# Shaping a nanobody against a Flavobacteriales peptidylprolyl isomerase

The starting design is a 123-residue nanobody with no well-defined position on its target, a peptidylprolyl isomerase from Flavobacteriales, or possibly one domain of it. Every structure and binding effect here is computed, not measured.

Target sequence: MGKVTESEKKSIKAKFLEFQKKGLLSYGKYLKEQQESASKSESKDAYKKYISEQIESNNRRIKEIDDKSDEELDVTNNN

Starting nanobody: QVQLQESGGGLVQAGGSLRVSCAASGRSISGDTVAWFRQAPGKEREFLAAMRGRGLTEYGDSVRGRFTISRDYAKNSVDLQLDGLRPEDTAVYYCAALLTVLEGGRLRRKIYWGQGTQVTVSS

The predicted pose of the binder on its target:
């Protein structure tokens, strides 16, 4: 493993957080589409509740990334 | 203890292909975010591609359409297929994994790196 500078550490942390947020946003879009489909059909109430819970959980995870939670990313060598 | 090891680098002519592999030992990485970066001499590390879980992917603009990230569950690896290689793709290719570890009774997220594999593209 090559050495990672302090500038690179910040950039790498930002890239990983950006990717996680993009993934959560993409999943959120999928969940909203599923919620809309279930509203237009005879879907079971259990499924509608499950989708709603997943949306709430997903939104909370996005907010944690935006708030830069106390949990810290540590960029280390694999040794 | 988790260790990541890249392999598959080498010398190839422009227009050629290589497949680099990031194999993990010490734990499964099948559910974790794994990313590929590269570093050319005198430059900062450049993001290439990332994969989270079972298929969420992202590609850097410079490599979109030419590189493909994939996961091999049997080998506990994340691979990057490098197609249409150009001399400017010459670099050390690194993989990294974002892992959750328990330290002092708290969950922490850390980025673990492999040692890198050299890819050299001749004109």

Numbering runs sequentially along each chain, without an antibody scheme. Substitutions are always in the nanobody, and each variant is compared with the working design, the best so far.

## What does E58D do in CDR2?

E58D is predicted to stabilize the complex and becomes the working design. The nanobody now settles into a pose, with D58 against target F19. Aspartate keeps glutamate's charge on a shorter arm, which may fit this spot more easily.

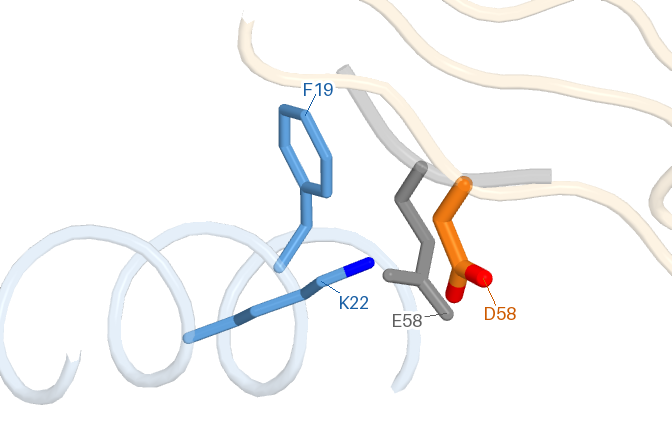
E58D near target F19 and K22, with the old side chain gray, the new one orange and target residues blue. Throughout, dashed lines are the polar contacts of just the one model drawn; the discussion ignores those that don't recur across predictions.

## How does A50R + L98I + R109K fare?

The trio is a large predicted loss. In the working design, A50 in CDR2 rests on target F19, while in CDR3, L98 meets target F16 and R109 hydrogen-bonds to target Q20. The variant has no reliable pose, and no single substitution can be blamed.

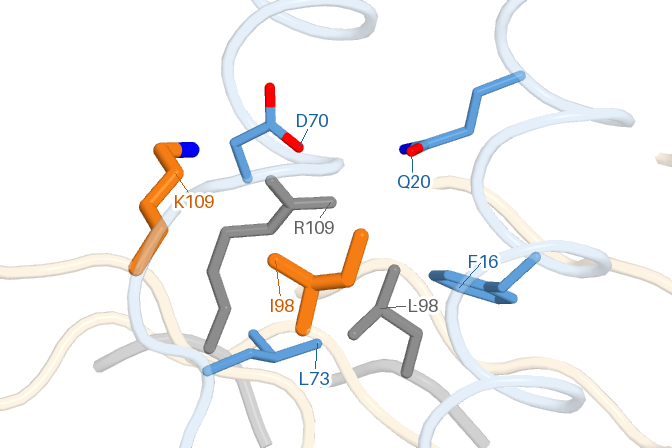
R109K and L98I with target F16, Q20, D70 and L73.

## What happens with I111K in CDR3?

I111K is predicted to be very harmful. I111 lies against target F16 and V75 and forms a backbone hydrogen bond with target D74. Lysine leaves the placement uncertain, probably because it brings a charge into a greasy patch.

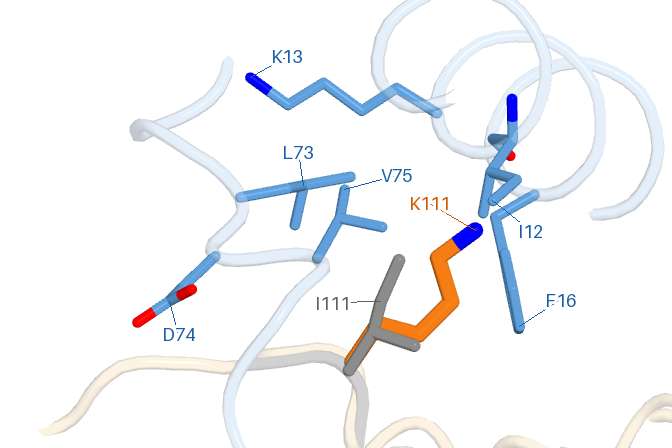
I111K laid onto the earlier design's pose, with target I12, F16, L73, D74 and V75.

## Does E103S matter?

E103S is predicted to be neutral and is not kept. Neither glutamate nor serine at this CDR3 position makes lasting contact with the target, which likely explains the indifference.

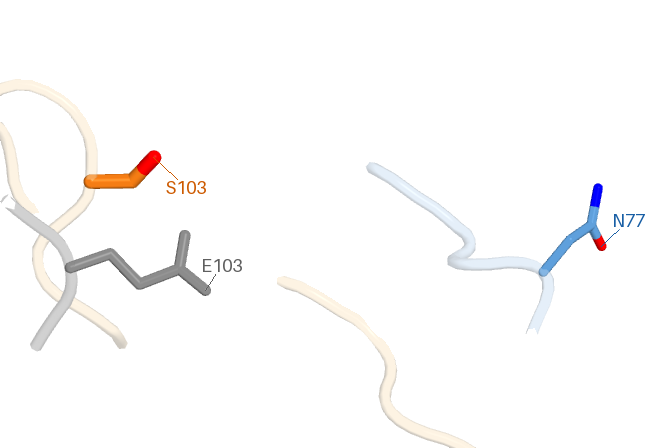
E103S with target N77.

## What about L56N in CDR2?

This variant is expected to be a weaker binder. L56 sits against target F19 and K22, whereas asparagine yields no settled pose. A small polar amide is probably a poor partner for an aromatic ring and lysine's hydrocarbon stem.

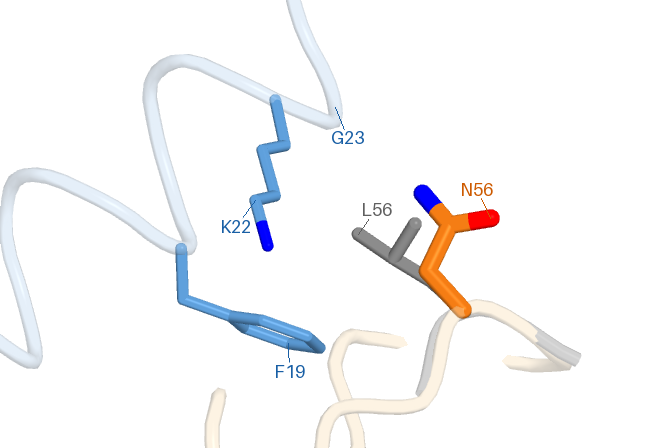
L56N with target F19, K22 and G23.

## What does D58L change?

D58L is a predicted gain and joins the working design. Leucine keeps the contact with target F19 and also reaches target E18, so extra nonpolar packing may be the benefit. Elsewhere, nanobody E44 gains a hydrogen bond to target T5, while nanobody A96 and W113 lose contact with target F16 and V75, respectively.

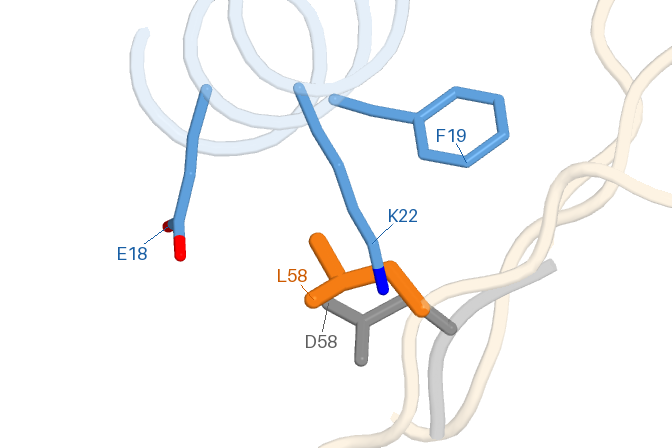
D58L with target E18, F19 and K22.

## What is the effect of L56F?

L56F is predicted to destabilize the complex. Phenylalanine touches the same target residues as leucine: F19, K22 and G23. Nanobody W113 gains a backbone hydrogen bond to target N79, but nanobody T57 loses its own to target K22. In these surroundings, the ring may shift CDR2 without finding new partners.

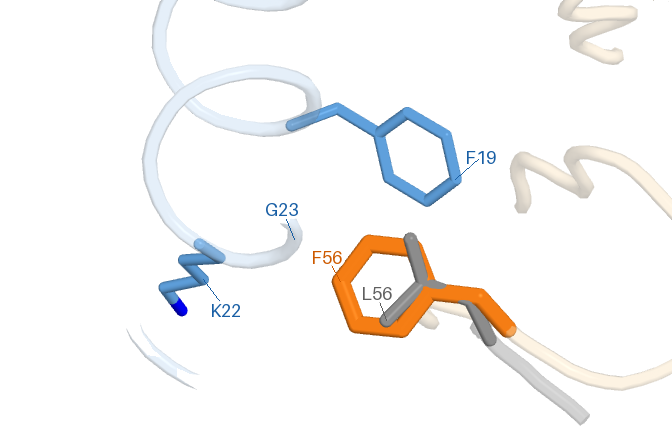
L56F with target F19, K22 and G23.

## How does A50K turn out?

A50K is predicted to be strongly deleterious. Alanine's methyl group sits against target F19, and with lysine no dependable pose emerges. There may be no room for a long, charged side chain, which would also fit the earlier variant containing A50R.

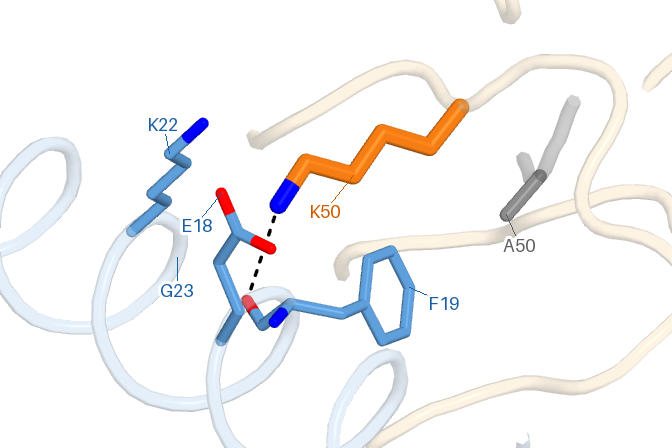
A50K with target E18, F19, K22 and G23.

## What follows from R52S in CDR2?

The result is a large predicted loss. Serine still touches target F19, as arginine does, but nanobody L56 loses target G23, L58 loses target E18, and the E44 hydrogen bond to target T5 disappears. Position 52 may influence how its neighbors sit.

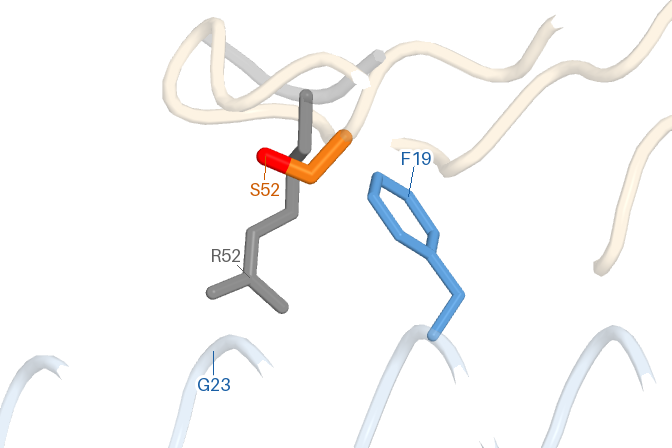
R52S with target F19 and G23.

## Where does L58W lead?

L58W is predicted to be harmful. Tryptophan stays on target F19 and trades target E18 for K22. CDR3 picks up contacts with target F16, L73 and T76, but nanobody L56 and T57 both lose target K22, and the E44 hydrogen bond goes. The bulky ring may crowd its neighbors away.

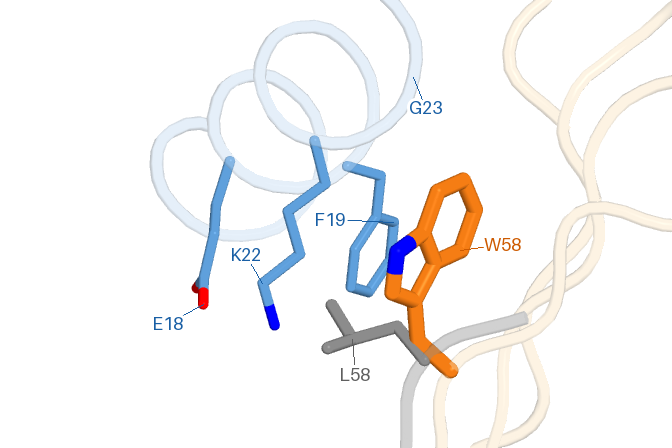
L58W with target E18, F19, K22 and G23.

## What comes of G53A + L58D + R109S?

This variant is expected to be a much weaker binder, and its pose is unresolved. Beforehand, G53 in CDR2 has no consistent contact, L58 covers target E18 and F19, and R109 only grazes target Q20 and the loop from E71 to D74. L58D reverses an earlier predicted gain, but the three effects cannot be separated.

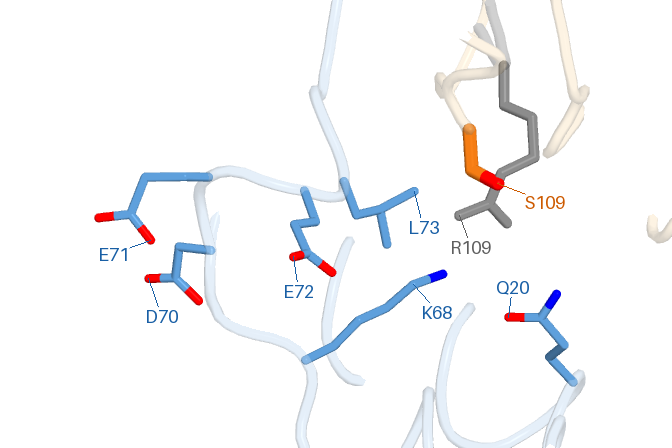
R109S with target Q20, E71, E72 and L73.

## And L58F?

L58F is predicted to destabilize the complex severely. Leucine's fit against target E18 and F19 gives way to an uncertain pose. Rigid rings seem to suit this position poorly, though the contacts do not explain why phenylalanine fares worse than tryptophan.

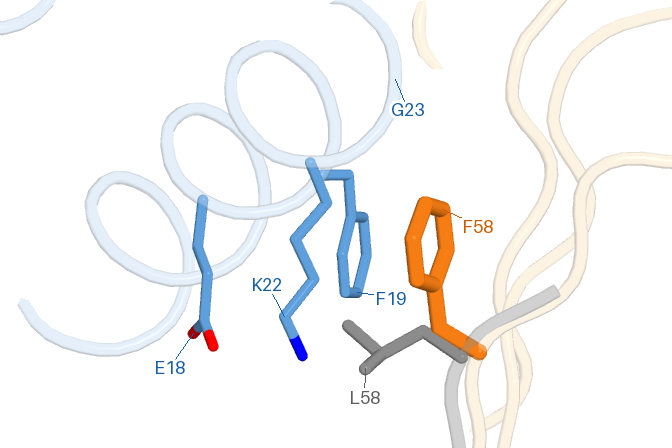
L58F with target E18, F19, K22 and G23.

## What does R52H do?

R52H is predicted to be very harmful. Histidine keeps target F19 and adds G23, and CDR3 gains contacts with target F16, L73 and D74. However, nanobody L56 loses target G23, and the hydrogen bonds from nanobody E44 and T57 vanish. As with serine, disturbed neighbors may be the cost.

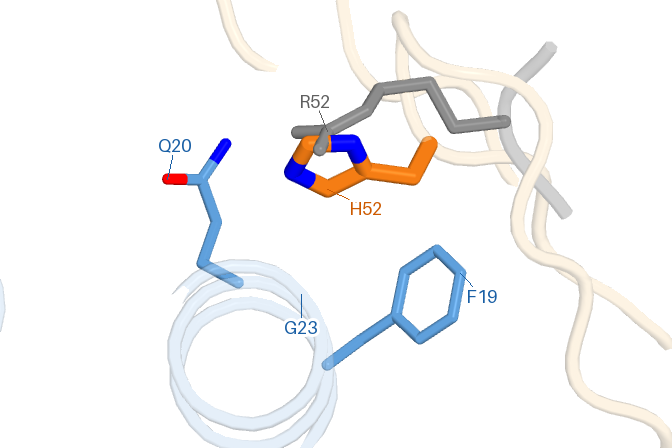
R52H with target F19, Q20 and G23.

## How does G53S + T57K + L58E perform?

These CDR2 substitutions together are predicted to be highly deleterious. G53 has no regular partner, T57 makes a backbone hydrogen bond to target K22, and L58 meets target E18 and F19. The variant has no clear pose. Glutamate might be repelled by target E18, but its share is unknown.

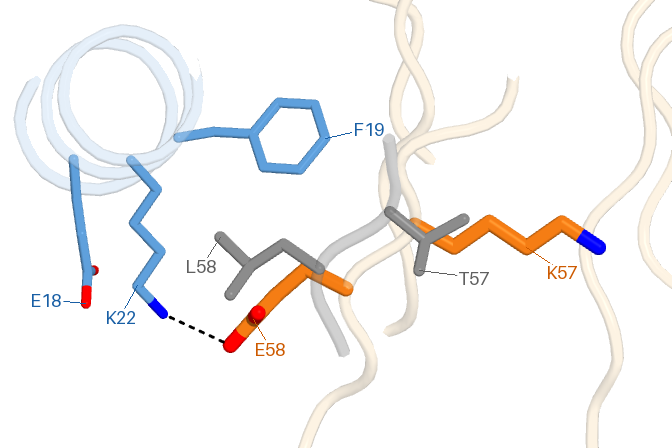
L58E and T57K with target E18, F19 and K22.

## What happens with I111E?

I111E brings a large predicted loss. Isoleucine nestles among target F16, L73 and V75, its backbone bonded to target D74, while glutamate leaves the nanobody without a firm placement. Both charges give this result, suggesting that the site needs a hydrophobic side chain.

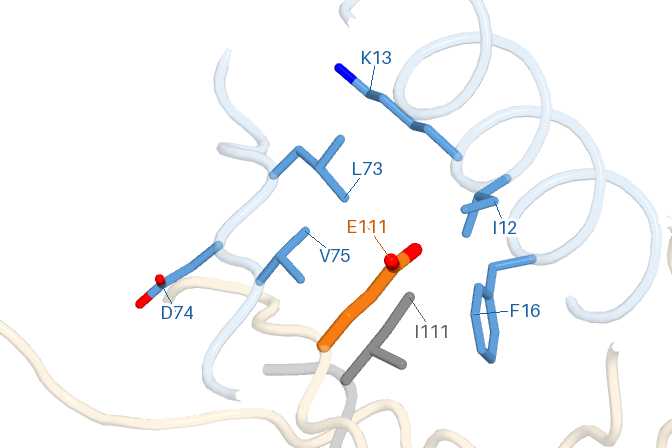
I111E with target F16, L73, D74 and V75.

## What does R52N + L56F + L58D do?

This variant is expected to be a much stronger binder and becomes the working design. N52 keeps arginine's contact with target F19. F56 covers target F19, K22 and G23 and now reaches S26. D58 gives up target E18, stays on F19 and forms a salt bridge with K22. Nanobody R54 and K110 gain contacts with target Y27 and D74, respectively, although the E44 and T57 hydrogen bonds are lost.

L56F alone is a predicted loss, and leucine earlier outperforms aspartate at 58, so context appears to matter. Asparagine may let the loop settle differently, but R52N is never tested alone, and the credit belongs to the set.

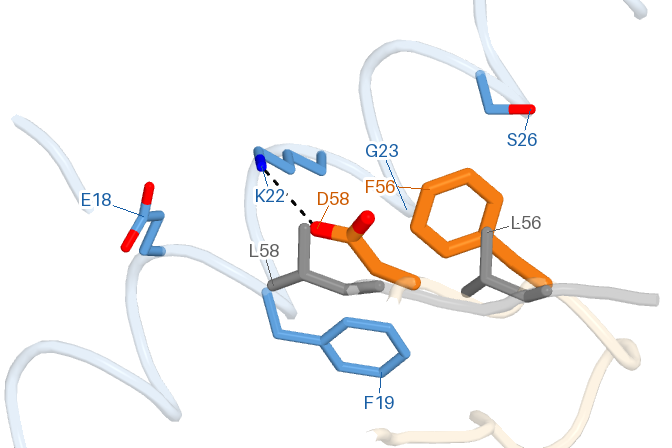
L56F and L58D with target E18, F19, K22, G23 and S26.

## How does F56H compare?

F56H is predicted to be strongly deleterious. Histidine hydrogen-bonds to target S26 but gives up phenylalanine's packing on target F19, K22 and G23. Nanobody D58 switches its salt bridge from target K22 to K15, and nanobody T33 loses target F19. A polar bond apparently cannot replace the broad nonpolar contact.

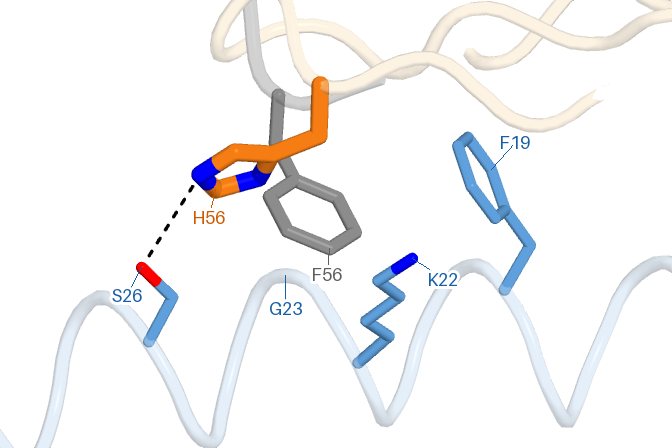
F56H with target F19, K22, G23 and S26.

## What about F56V?

F56V is predicted to destabilize the complex greatly, and no convincing pose remains. Valine is hydrophobic, but probably too short to span the target surface from F19 to S26 as phenylalanine does.

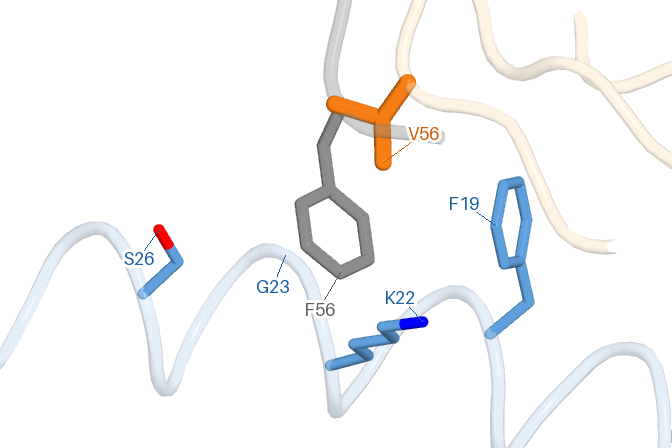
F56V with target F19, K22, G23 and S26.

## The resulting design

The best design overall carries R52N + L56F + E58D relative to the start. It is expected to be a much stronger binder, with moderate confidence in its modelled interface.

Final nanobody: QVQLQESGGGLVQAGGSLRVSCAASGRSISGDTVAWFRQAPGKEREFLAAMNGRGFTDYGDSVRGRFTISRDYAKNSVDLQLDGLRPEDTAVYYCAALLTVLEGGRLRRKIYWGQGTQVTVSS

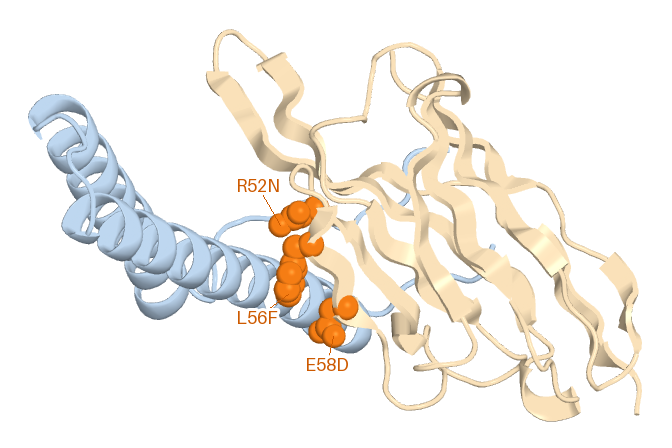
The whole final complex, with the target pale blue, the nanobody pale orange and side chains that differ from the start as orange spheres.

## What this target wants

The predictions favor a binder that covers the target's helical F16 and F19. Nanobody T33, A35, F37, A96, L98 and I111 gather around F16. Position 111 favors a hydrophobic side chain such as isoleucine, which also meets target L73 and V75. Around the edges, nanobody R108 and K110 form salt bridges with target E72 and D74, and R109 hydrogen-bonds to target Q20, though these contacts are not tested singly.

Around target F19, the predictions favor a small A50 and the combination of N52, a broad nonpolar F56, and D58 paired with target K22. These three are best treated as a unit, since with arginine at 52, leucine is preferred at both 56 and 58.

The predictions argue against charge at 111, long basic side chains at 50, serine or histidine at 52, polar or short side chains at 56, and aromatic rings at 58.